# Mutating a nanobody against a DUF4468 protein

The starting design is a nanobody modelled against a DUF4468 domain-containing protein from the Chryseobacterium group, which it holds largely through CDR2.

Target sequence: MKKFSLFPSLMCMIFFSIVSCDKTSYKAVEERNFSDMPVGSVDTGASSAVKSVIKSEDSLALKLKDYIISKYLKPEDLRVIDPGERKFHMQQIDLNSDAKKEIFISFYTPYFCGSGGCTLLLLDSKLKLINRFTVIRTPITVDSQTENGWKVLWFKEGNSWKKLMNKNGKYPSNPSLVKPTEEVPETDAVKLFDTDTSKSYSF

Starting nanobody: QVQLVESGGGLVQPGGSLRLSCAASRSISDFLVVGWYRQAPGKERESVASHQVDDEPEYADSVKGRFTISRDNAKNTVYLQMNSLKPEDTAVYYCTTERFGRSKMSWGQGTQVTVSS

Backbone model:
């Protein structure tokens, strides 16, 4: 397991949290720390760091688009999803302190949603599926607390919390089967897919 | 759209066993997730068991160790083996499925399980 592979990836992740694609502020932040950045960022009207972050997210979005259409969905399922509903959202976070970011993919359009919630995918940094969660309502909460080397995930259902702990490299896939708890997330827990910050990508 | 028909419910004494069956109108190898829900009188439906292909089955705490979900792809059938039944297991039990890519859940009409107190 990667428990003792201590990179300052958390520092890099915190470092990235100050760059908001929604806030297109052109204050100069000149940092190049994205491994998959495309060549040829030639726009002269914005700070290099903001454009680099935007390009890195777009590059990952293209890889995730390919994953969704080529590996996750069957062709017949793709064909029944209206083009305007082929939308996903993504957020990255290091869940197991190995200095590599895991990737959440969330969906909100009808094909991916039932009455109890929607599909959420969790991939490792090499785009290998870790979890396919069902019956999910966002936002999801990622705690600083770890179990078995992985951060705890919290899902709120009604007025109760569901605490999901990783076991053998996987989380429980269906939070509706997890017993509600009176425990709450730590005060420094991070919300993902909060409605105010979510960018939609097409596939 | 898949049709699901549950069977195997009935009246049983506490401590007894039942095996529920859920017949599907299409191959269950196309189903990413199969599951069982139950609804007791006057209560909301609750999930009791779920099985995603290539993963271990998952169970609600109230039934863990007593209930076992399984599938038989050759018979297009999902099963719920229910052992050590208790009066609180009395409910209508519904089979559910989800296709690859998390399409809408399909539901059967349910089968009644009654555990006499």

Numbering is sequential along each chain, not an antibody scheme. In CDR2, Q52 hydrogen-bonds to target R132, D55 forms a salt bridge with target K170, and E58 lies along the target's P172–N174 loop. CDR1's L32 also rests on R132, and framework S47 meets target S176 and L177. In CDR3, R99 pairs with target D77, while F100 touches target K74 and Y111.

Every structure and outcome here reflects a prediction model's reading of the interface, not an experiment. Each variant is built on and compared with the reference, the best design so far. Mutations are always in the nanobody.

## D55→E, E58→W and Y59→K

In CDR2, D55 pairs with target K170, E58 hydrogen-bonds to the backbone of target S173 and N174, and Y59 grazes target L177. The predicted effect is strongly negative. No reliable pose emerges. Tryptophan may be unable to replace glutamate's backbone bonds, though any of the three mutations could contribute.

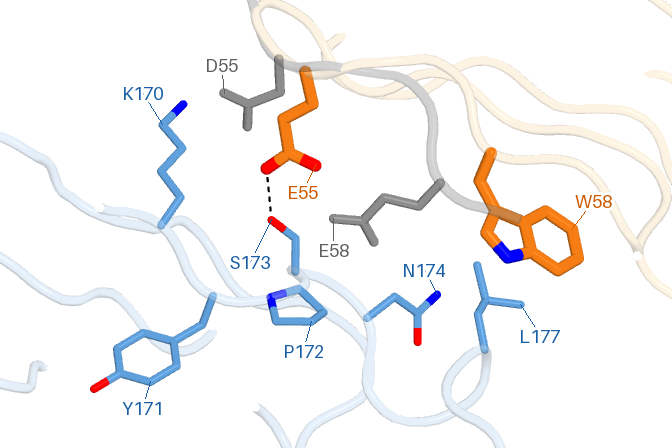
E58→W and D55→E, with old side chains gray, new ones orange, and target residues including K170, S173 and N174 blue. Dashes in these pictures mark polar contacts in a single prediction; some don't hold up in repeat predictions, and the text doesn't count them.

## F31→N and E98→Q

F31 in CDR1 has no steady partner, and E98 in CDR3 only brushes target T134. The pair is predicted to be neutral, so the reference stays. N31 and Q98 are just as detached, which probably explains why.

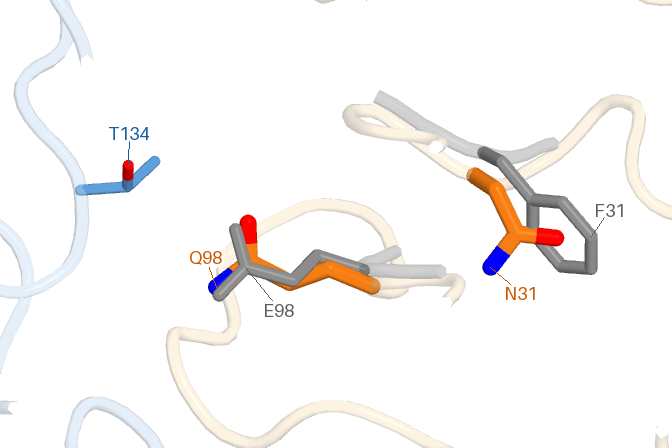
E98→Q and F31→N, with target T134.

## R102→Y and S103→L

Both CDR3 residues lightly touch target Y111, and R102 also skims target F112 and T119. Predicted affinity is essentially unchanged, and neither mutation is kept. The pose shifts, and Y102 gains a backbone hydrogen bond to Y111 while F100 leaves target K74. Gain and loss may cancel.

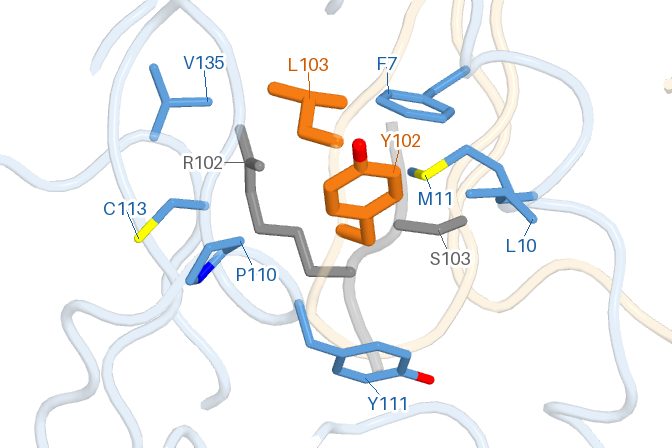
R102→Y and S103→L near target P110, Y111 and C113, with the old binder overlaid on the new pose.

## F31→N, E98→Q and M105→E

The earlier pair returns with a mutation at CDR3's M105, which has no stable contact. Predicted affinity increases, making this the new reference. E105 hydrogen-bonds to target S115, and S103 settles against target F112. Since the pair alone is neutral, M105→E appears to make the difference, plausibly because a carboxylate suits serine's hydroxyl better than methionine does.

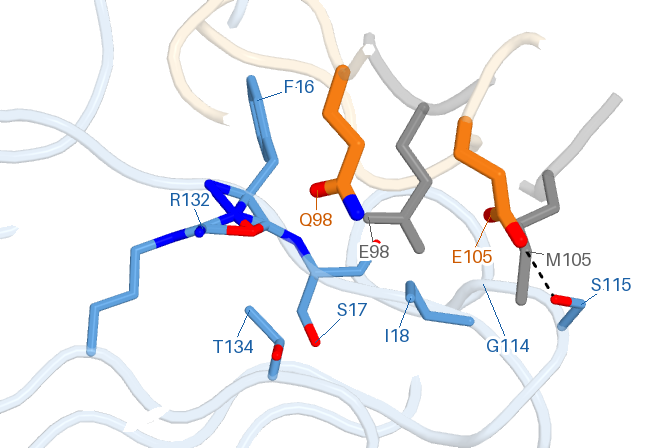
E98→Q and M105→E, with target G114, S115 and T134.

## L32→V, R99→K and G101→W

L32 rests on target R132. In CDR3, R99 now lacks a steady partner, and G101 grazes target Y111. The variant is predicted to be harmful. The shorter V32 hardly reaches R132, K99 stays unengaged, and W101 only skims target Y72, L73, D77 and Y111. The added bulk seems not to repay the lost packing.

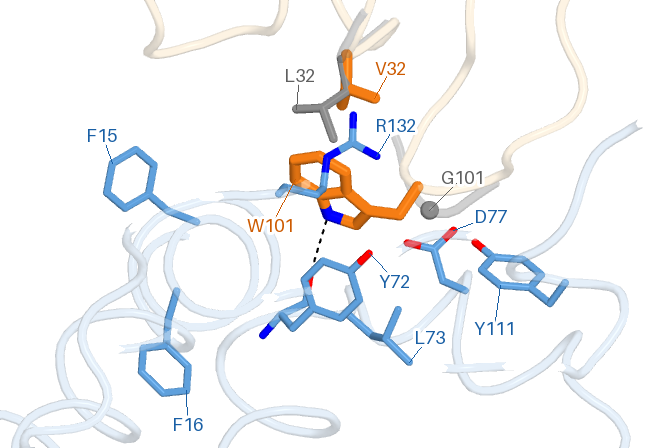
G101→W and L32→V, with target Y72, Y111 and R132.

## G101→A and R102→N

G101 makes faint contact with target Y111, and R102 lies against it. The predicted effect is positive, and both mutations join the reference. A101 sits against target Y72, N102 keeps the Y111 contact, and Q52 gains a hydrogen bond to target S173. A methyl group may fit beside Y72 where tryptophan does not, although alanine is never tested alone.

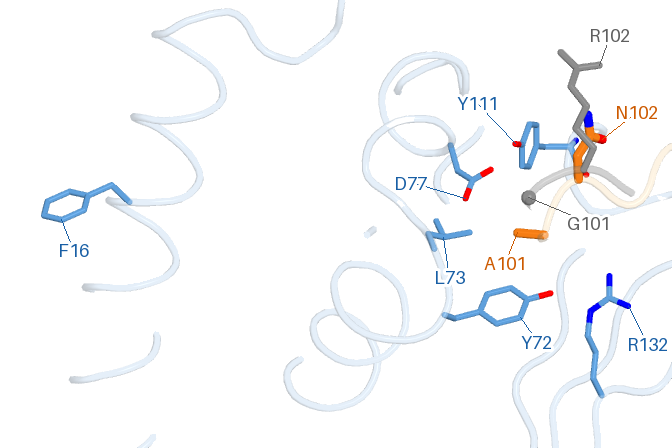
G101→A and R102→N, with target Y72 and Y111.

## L32→I, Y59→G and N102→P

L32 leans on target R132 and N102 on target Y111, while Y59 brushes target L177. Predicted affinity is lower. I32 loses R132, P102 merely grazes target P110, and A101 leaves target Y72. New contacts from the nanobody's A60 and D61 around L177 apparently fail to compensate.

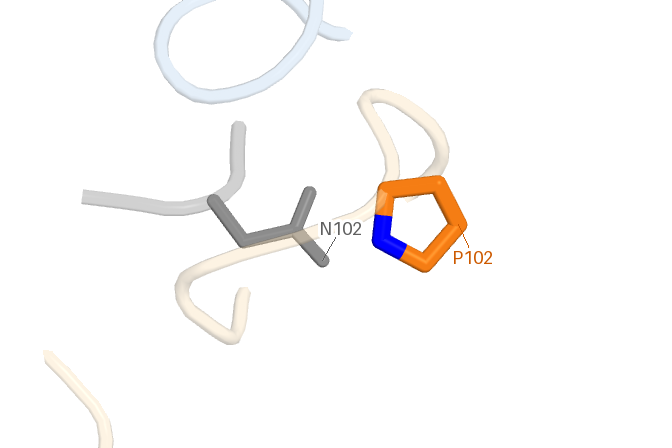
N102→P, with the old binder overlaid on the new pose.

## S50→G, E58→P and E105→Y

CDR2's S50 skims target N174 and L177, E58 holds the target's S173–N174 backbone, and E105 bonds to target S115. This combination is predicted to be highly deleterious. The nanobody cannot be placed with confidence, perhaps because two hydrogen-bonding glutamates disappear at once.

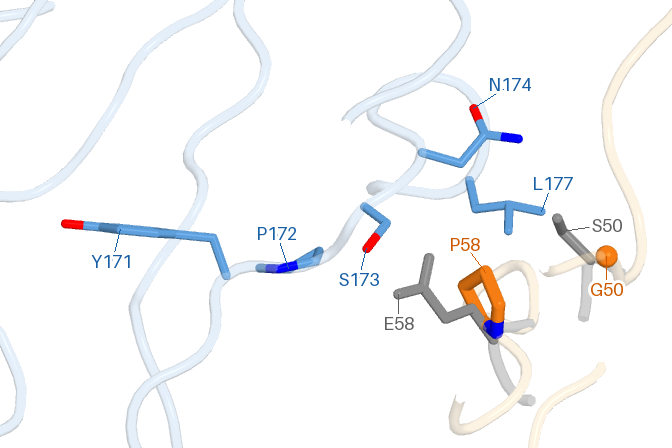
E58→P and S50→G overlaid on the earlier pose, with target S173, N174 and L177.

## S50→T, Y59→N and A101→K

S50 and Y59 lie at the edge of target L177, and A101 rests on target Y72. Predicted affinity decreases sharply. T50 gains packing against L177 as S47 loses it. K101 only grazes target V80 and Y111, and S103 loses its backbone bond to Y111. A long, charged side chain may fit poorly in alanine's place.

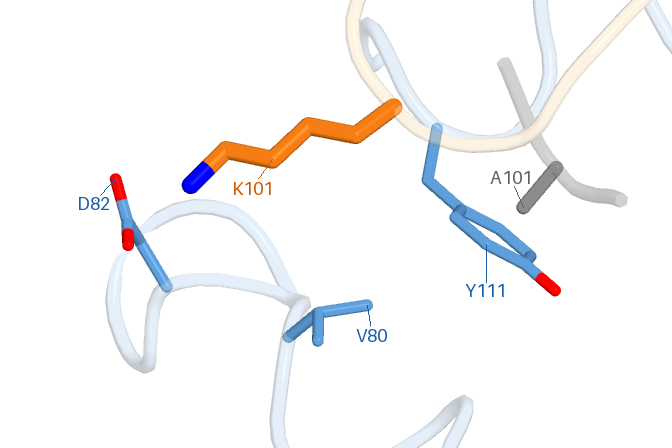
A101→K near target V80, D82 and Y111, with the old binder overlaid on the new pose.

## E58→V, A101→Y and E105→H

E58 grips the target's P172–N174 loop, A101 touches target Y72, and E105 bonds to target S115. The mutations are predicted to be very harmful. Without a trustworthy pose, contacts cannot explain this, but the missing carboxylates and the bulk at 101 are both plausible causes.

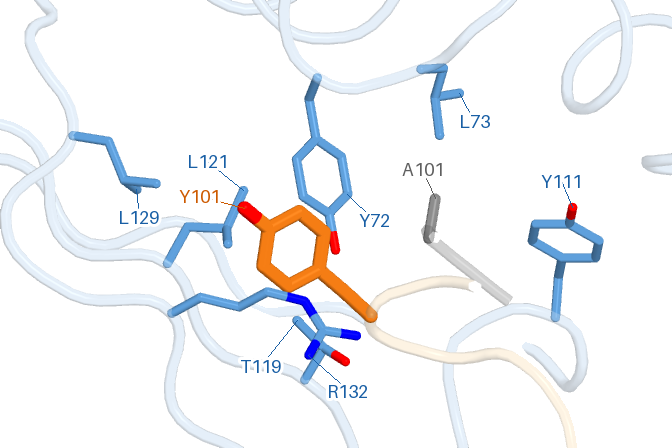
A101→Y overlaid on the earlier pose, with target Y72, L73 and Y111.

## D30→E and R99→P

Neither D30 in CDR1 nor R99 in CDR3 has a lasting contact in the reference. Predicted affinity is much higher, and this variant becomes the reference.

In a shifted pose, E30 forms a salt bridge with target K74, and P99 nestles against target Y111, F112 and T119. More of CDR1 engages: S29 hydrogen-bonds to target D77, N31 meets target Y72, and V33 meets target R132. Meanwhile, A101 and N102 give up their packing. Glutamate's extra reach may enable the salt bridge, and proline's rigid, nonpolar ring may suit the aromatic patch, but their contributions cannot be separated.

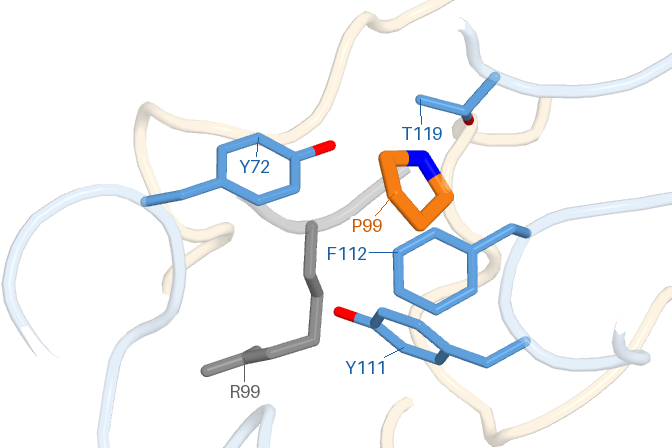
R99→P near target Y111, F112 and T119, with the old binder overlaid on the new pose.

## S29→R, S50→G and Y59→R

S29 hydrogen-bonds to target D77, while S50 and Y59 lightly touch target L177. The predicted effect is large and negative. The pose moves, R29 finds no partner, and N31 and V33 lose their packing. Arginine could in principle pair with aspartate, but it may be too long here.

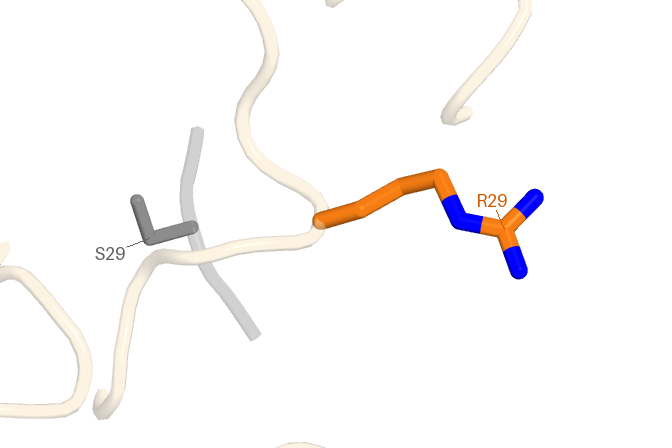
S29→R, with the old binder overlaid on the new pose.

## Q98→N and E105→F

Q98 now hydrogen-bonds to the backbone of target G117 and V135, and E105 bonds to both backbone and side chain of target S115. Predicted affinity is far lower. N98 only brushes target C113 and G114, and F105 has no stable contact. Asparagine is probably too short to bridge the same groups, and phenylalanine's ring cannot supply glutamate's bonds.

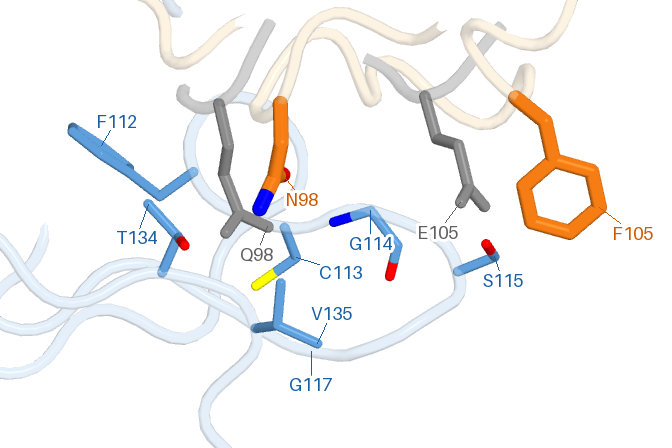
Q98→N and E105→F, with target S115, G117 and V135.

## N31→D and Y59→F

N31 lies against target Y72, and Y59 skims target L177. The pair is predicted to be harmless but brings no gain, so it is not kept. D31 contacts target Y72, L73 and K74 and hydrogen-bonds to the K74 backbone. Repulsion from nearby target D77 may offset those additions.

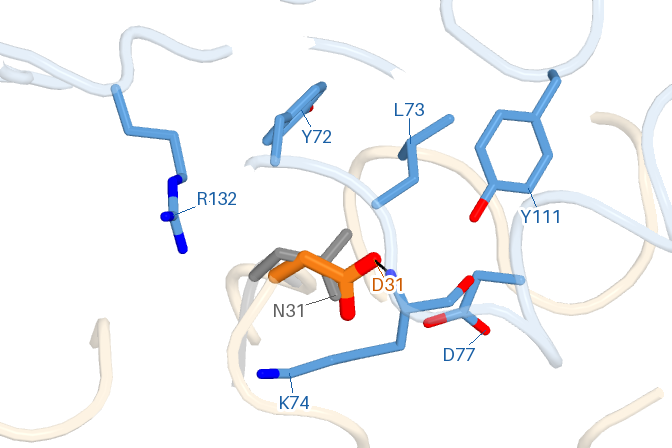
N31→D, with target Y72, L73, K74 and D77.

## E30→G, Y59→V and K104→L

E30 pairs with target K74, Y59 grazes target L177, and CDR3's K104 rests on target P110. The variant is predicted to be strongly deleterious. The salt bridge and P110 contact vanish, the pose shifts, and S29, N31 and V33 all lose contacts. E30 may help hold CDR1 in place, though it is not mutated alone.

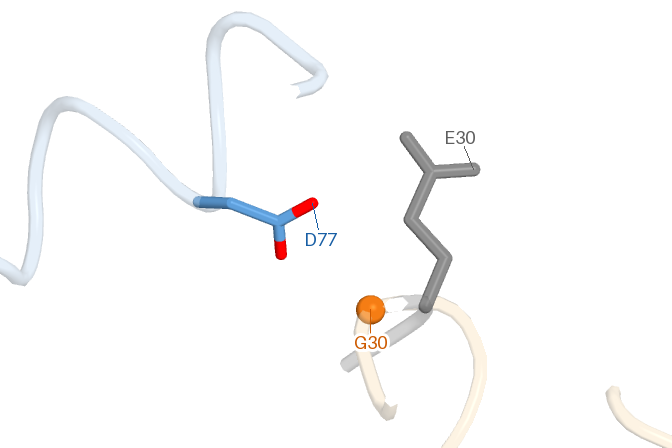
E30→G near target D77, with the old binder overlaid on the new pose.

## N31→G and Y59→R

N31 sits on target Y72, while Y59 just reaches target L177. Predicted affinity decreases steeply. G31 makes no steady contact, and R59 still only grazes L177. Lost packing and a floppier CDR1 are a likely explanation, but the arginine may also cost something.

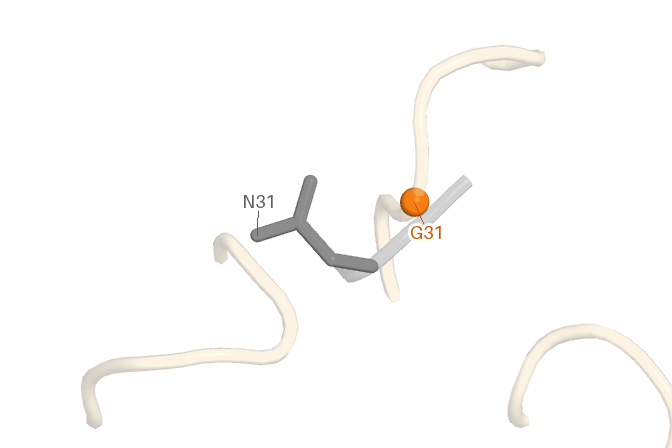
N31→G, with the old binder overlaid on the new pose.

## N31→S, Y59→F and F100→M

N31 contacts target Y72, and Y59 brushes target L177. F100 covers target F112, C113 and G114 and shares a backbone hydrogen bond with target Y111. The predicted effect is heavily negative. In a shifted pose, S31 is unengaged and M100's backbone bonds to target Y72 and R132 instead. Y59→F is tolerated alongside N31→D, so suspicion falls on the shorter residue at 31 and the missing ring at 100.

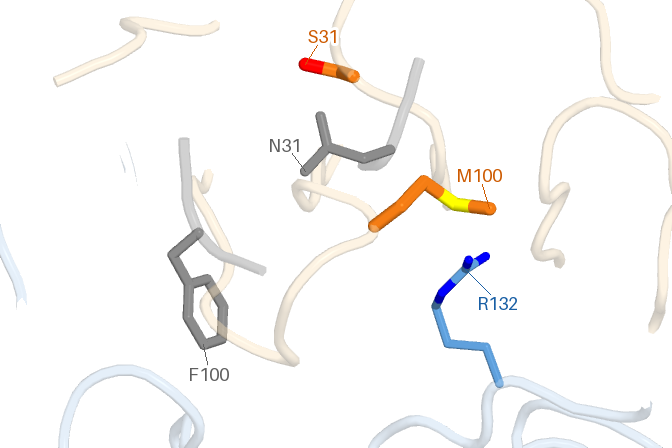
F100→M and N31→S near target R132, with the old binder overlaid on the new pose.

## The final design

The best design comes from the D30→E and R99→P variant, and also carries F31→N, E98→Q, G101→A, R102→N and M105→E. Its modelled interface is confident, and its predicted affinity is much higher than the starting design's.

Final nanobody: QVQLVESGGGLVQPGGSLRLSCAASRSISENLVVGWYRQAPGKERESVASHQVDDEPEYADSVKGRFTISRDNAKNTVYLQMNSLKPEDTAVYYCTTQPFANSKESWGQGTQVTVSS

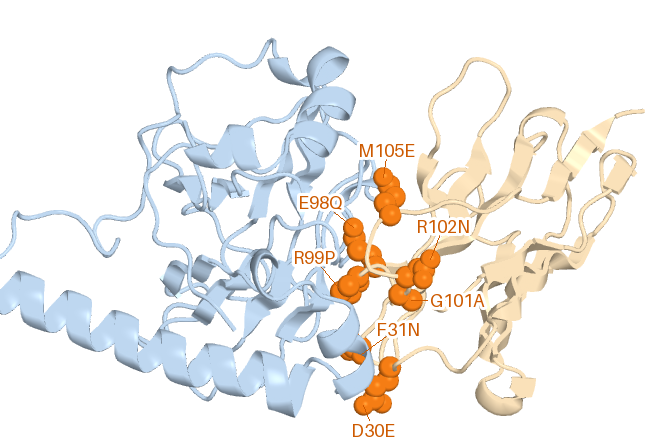
The final complex, with the target pale blue, the nanobody pale orange, and side chains that differ from the start as orange spheres.

## What this target wants

The predictions favor a CDR3 that follows the target's P110–T119 loop. Proline at nanobody position 99 and phenylalanine at 100 supply nonpolar packing, while glutamine at 98 and glutamate at 105 reach for hydrogen bonds. In CDR1, they favor serine at 29 for target D77, glutamate at 30 for target K74, and asparagine or aspartate at 31 for target Y72. CDR2 retains Q52, D55 and E58, which engage target R132, K170 and the S173–N174 backbone respectively.

Because the mutations come in groups, the warnings are inferences. The predictions disfavor replacing E58, putting aromatic rings at 105, shortening 98, placing large residues at 29 or 101, and trimming 30 or 31 to glycine. They also suggest looking closely at idle positions beside the interface: 30, 31 and 105 all begin without a steady contact and end with one.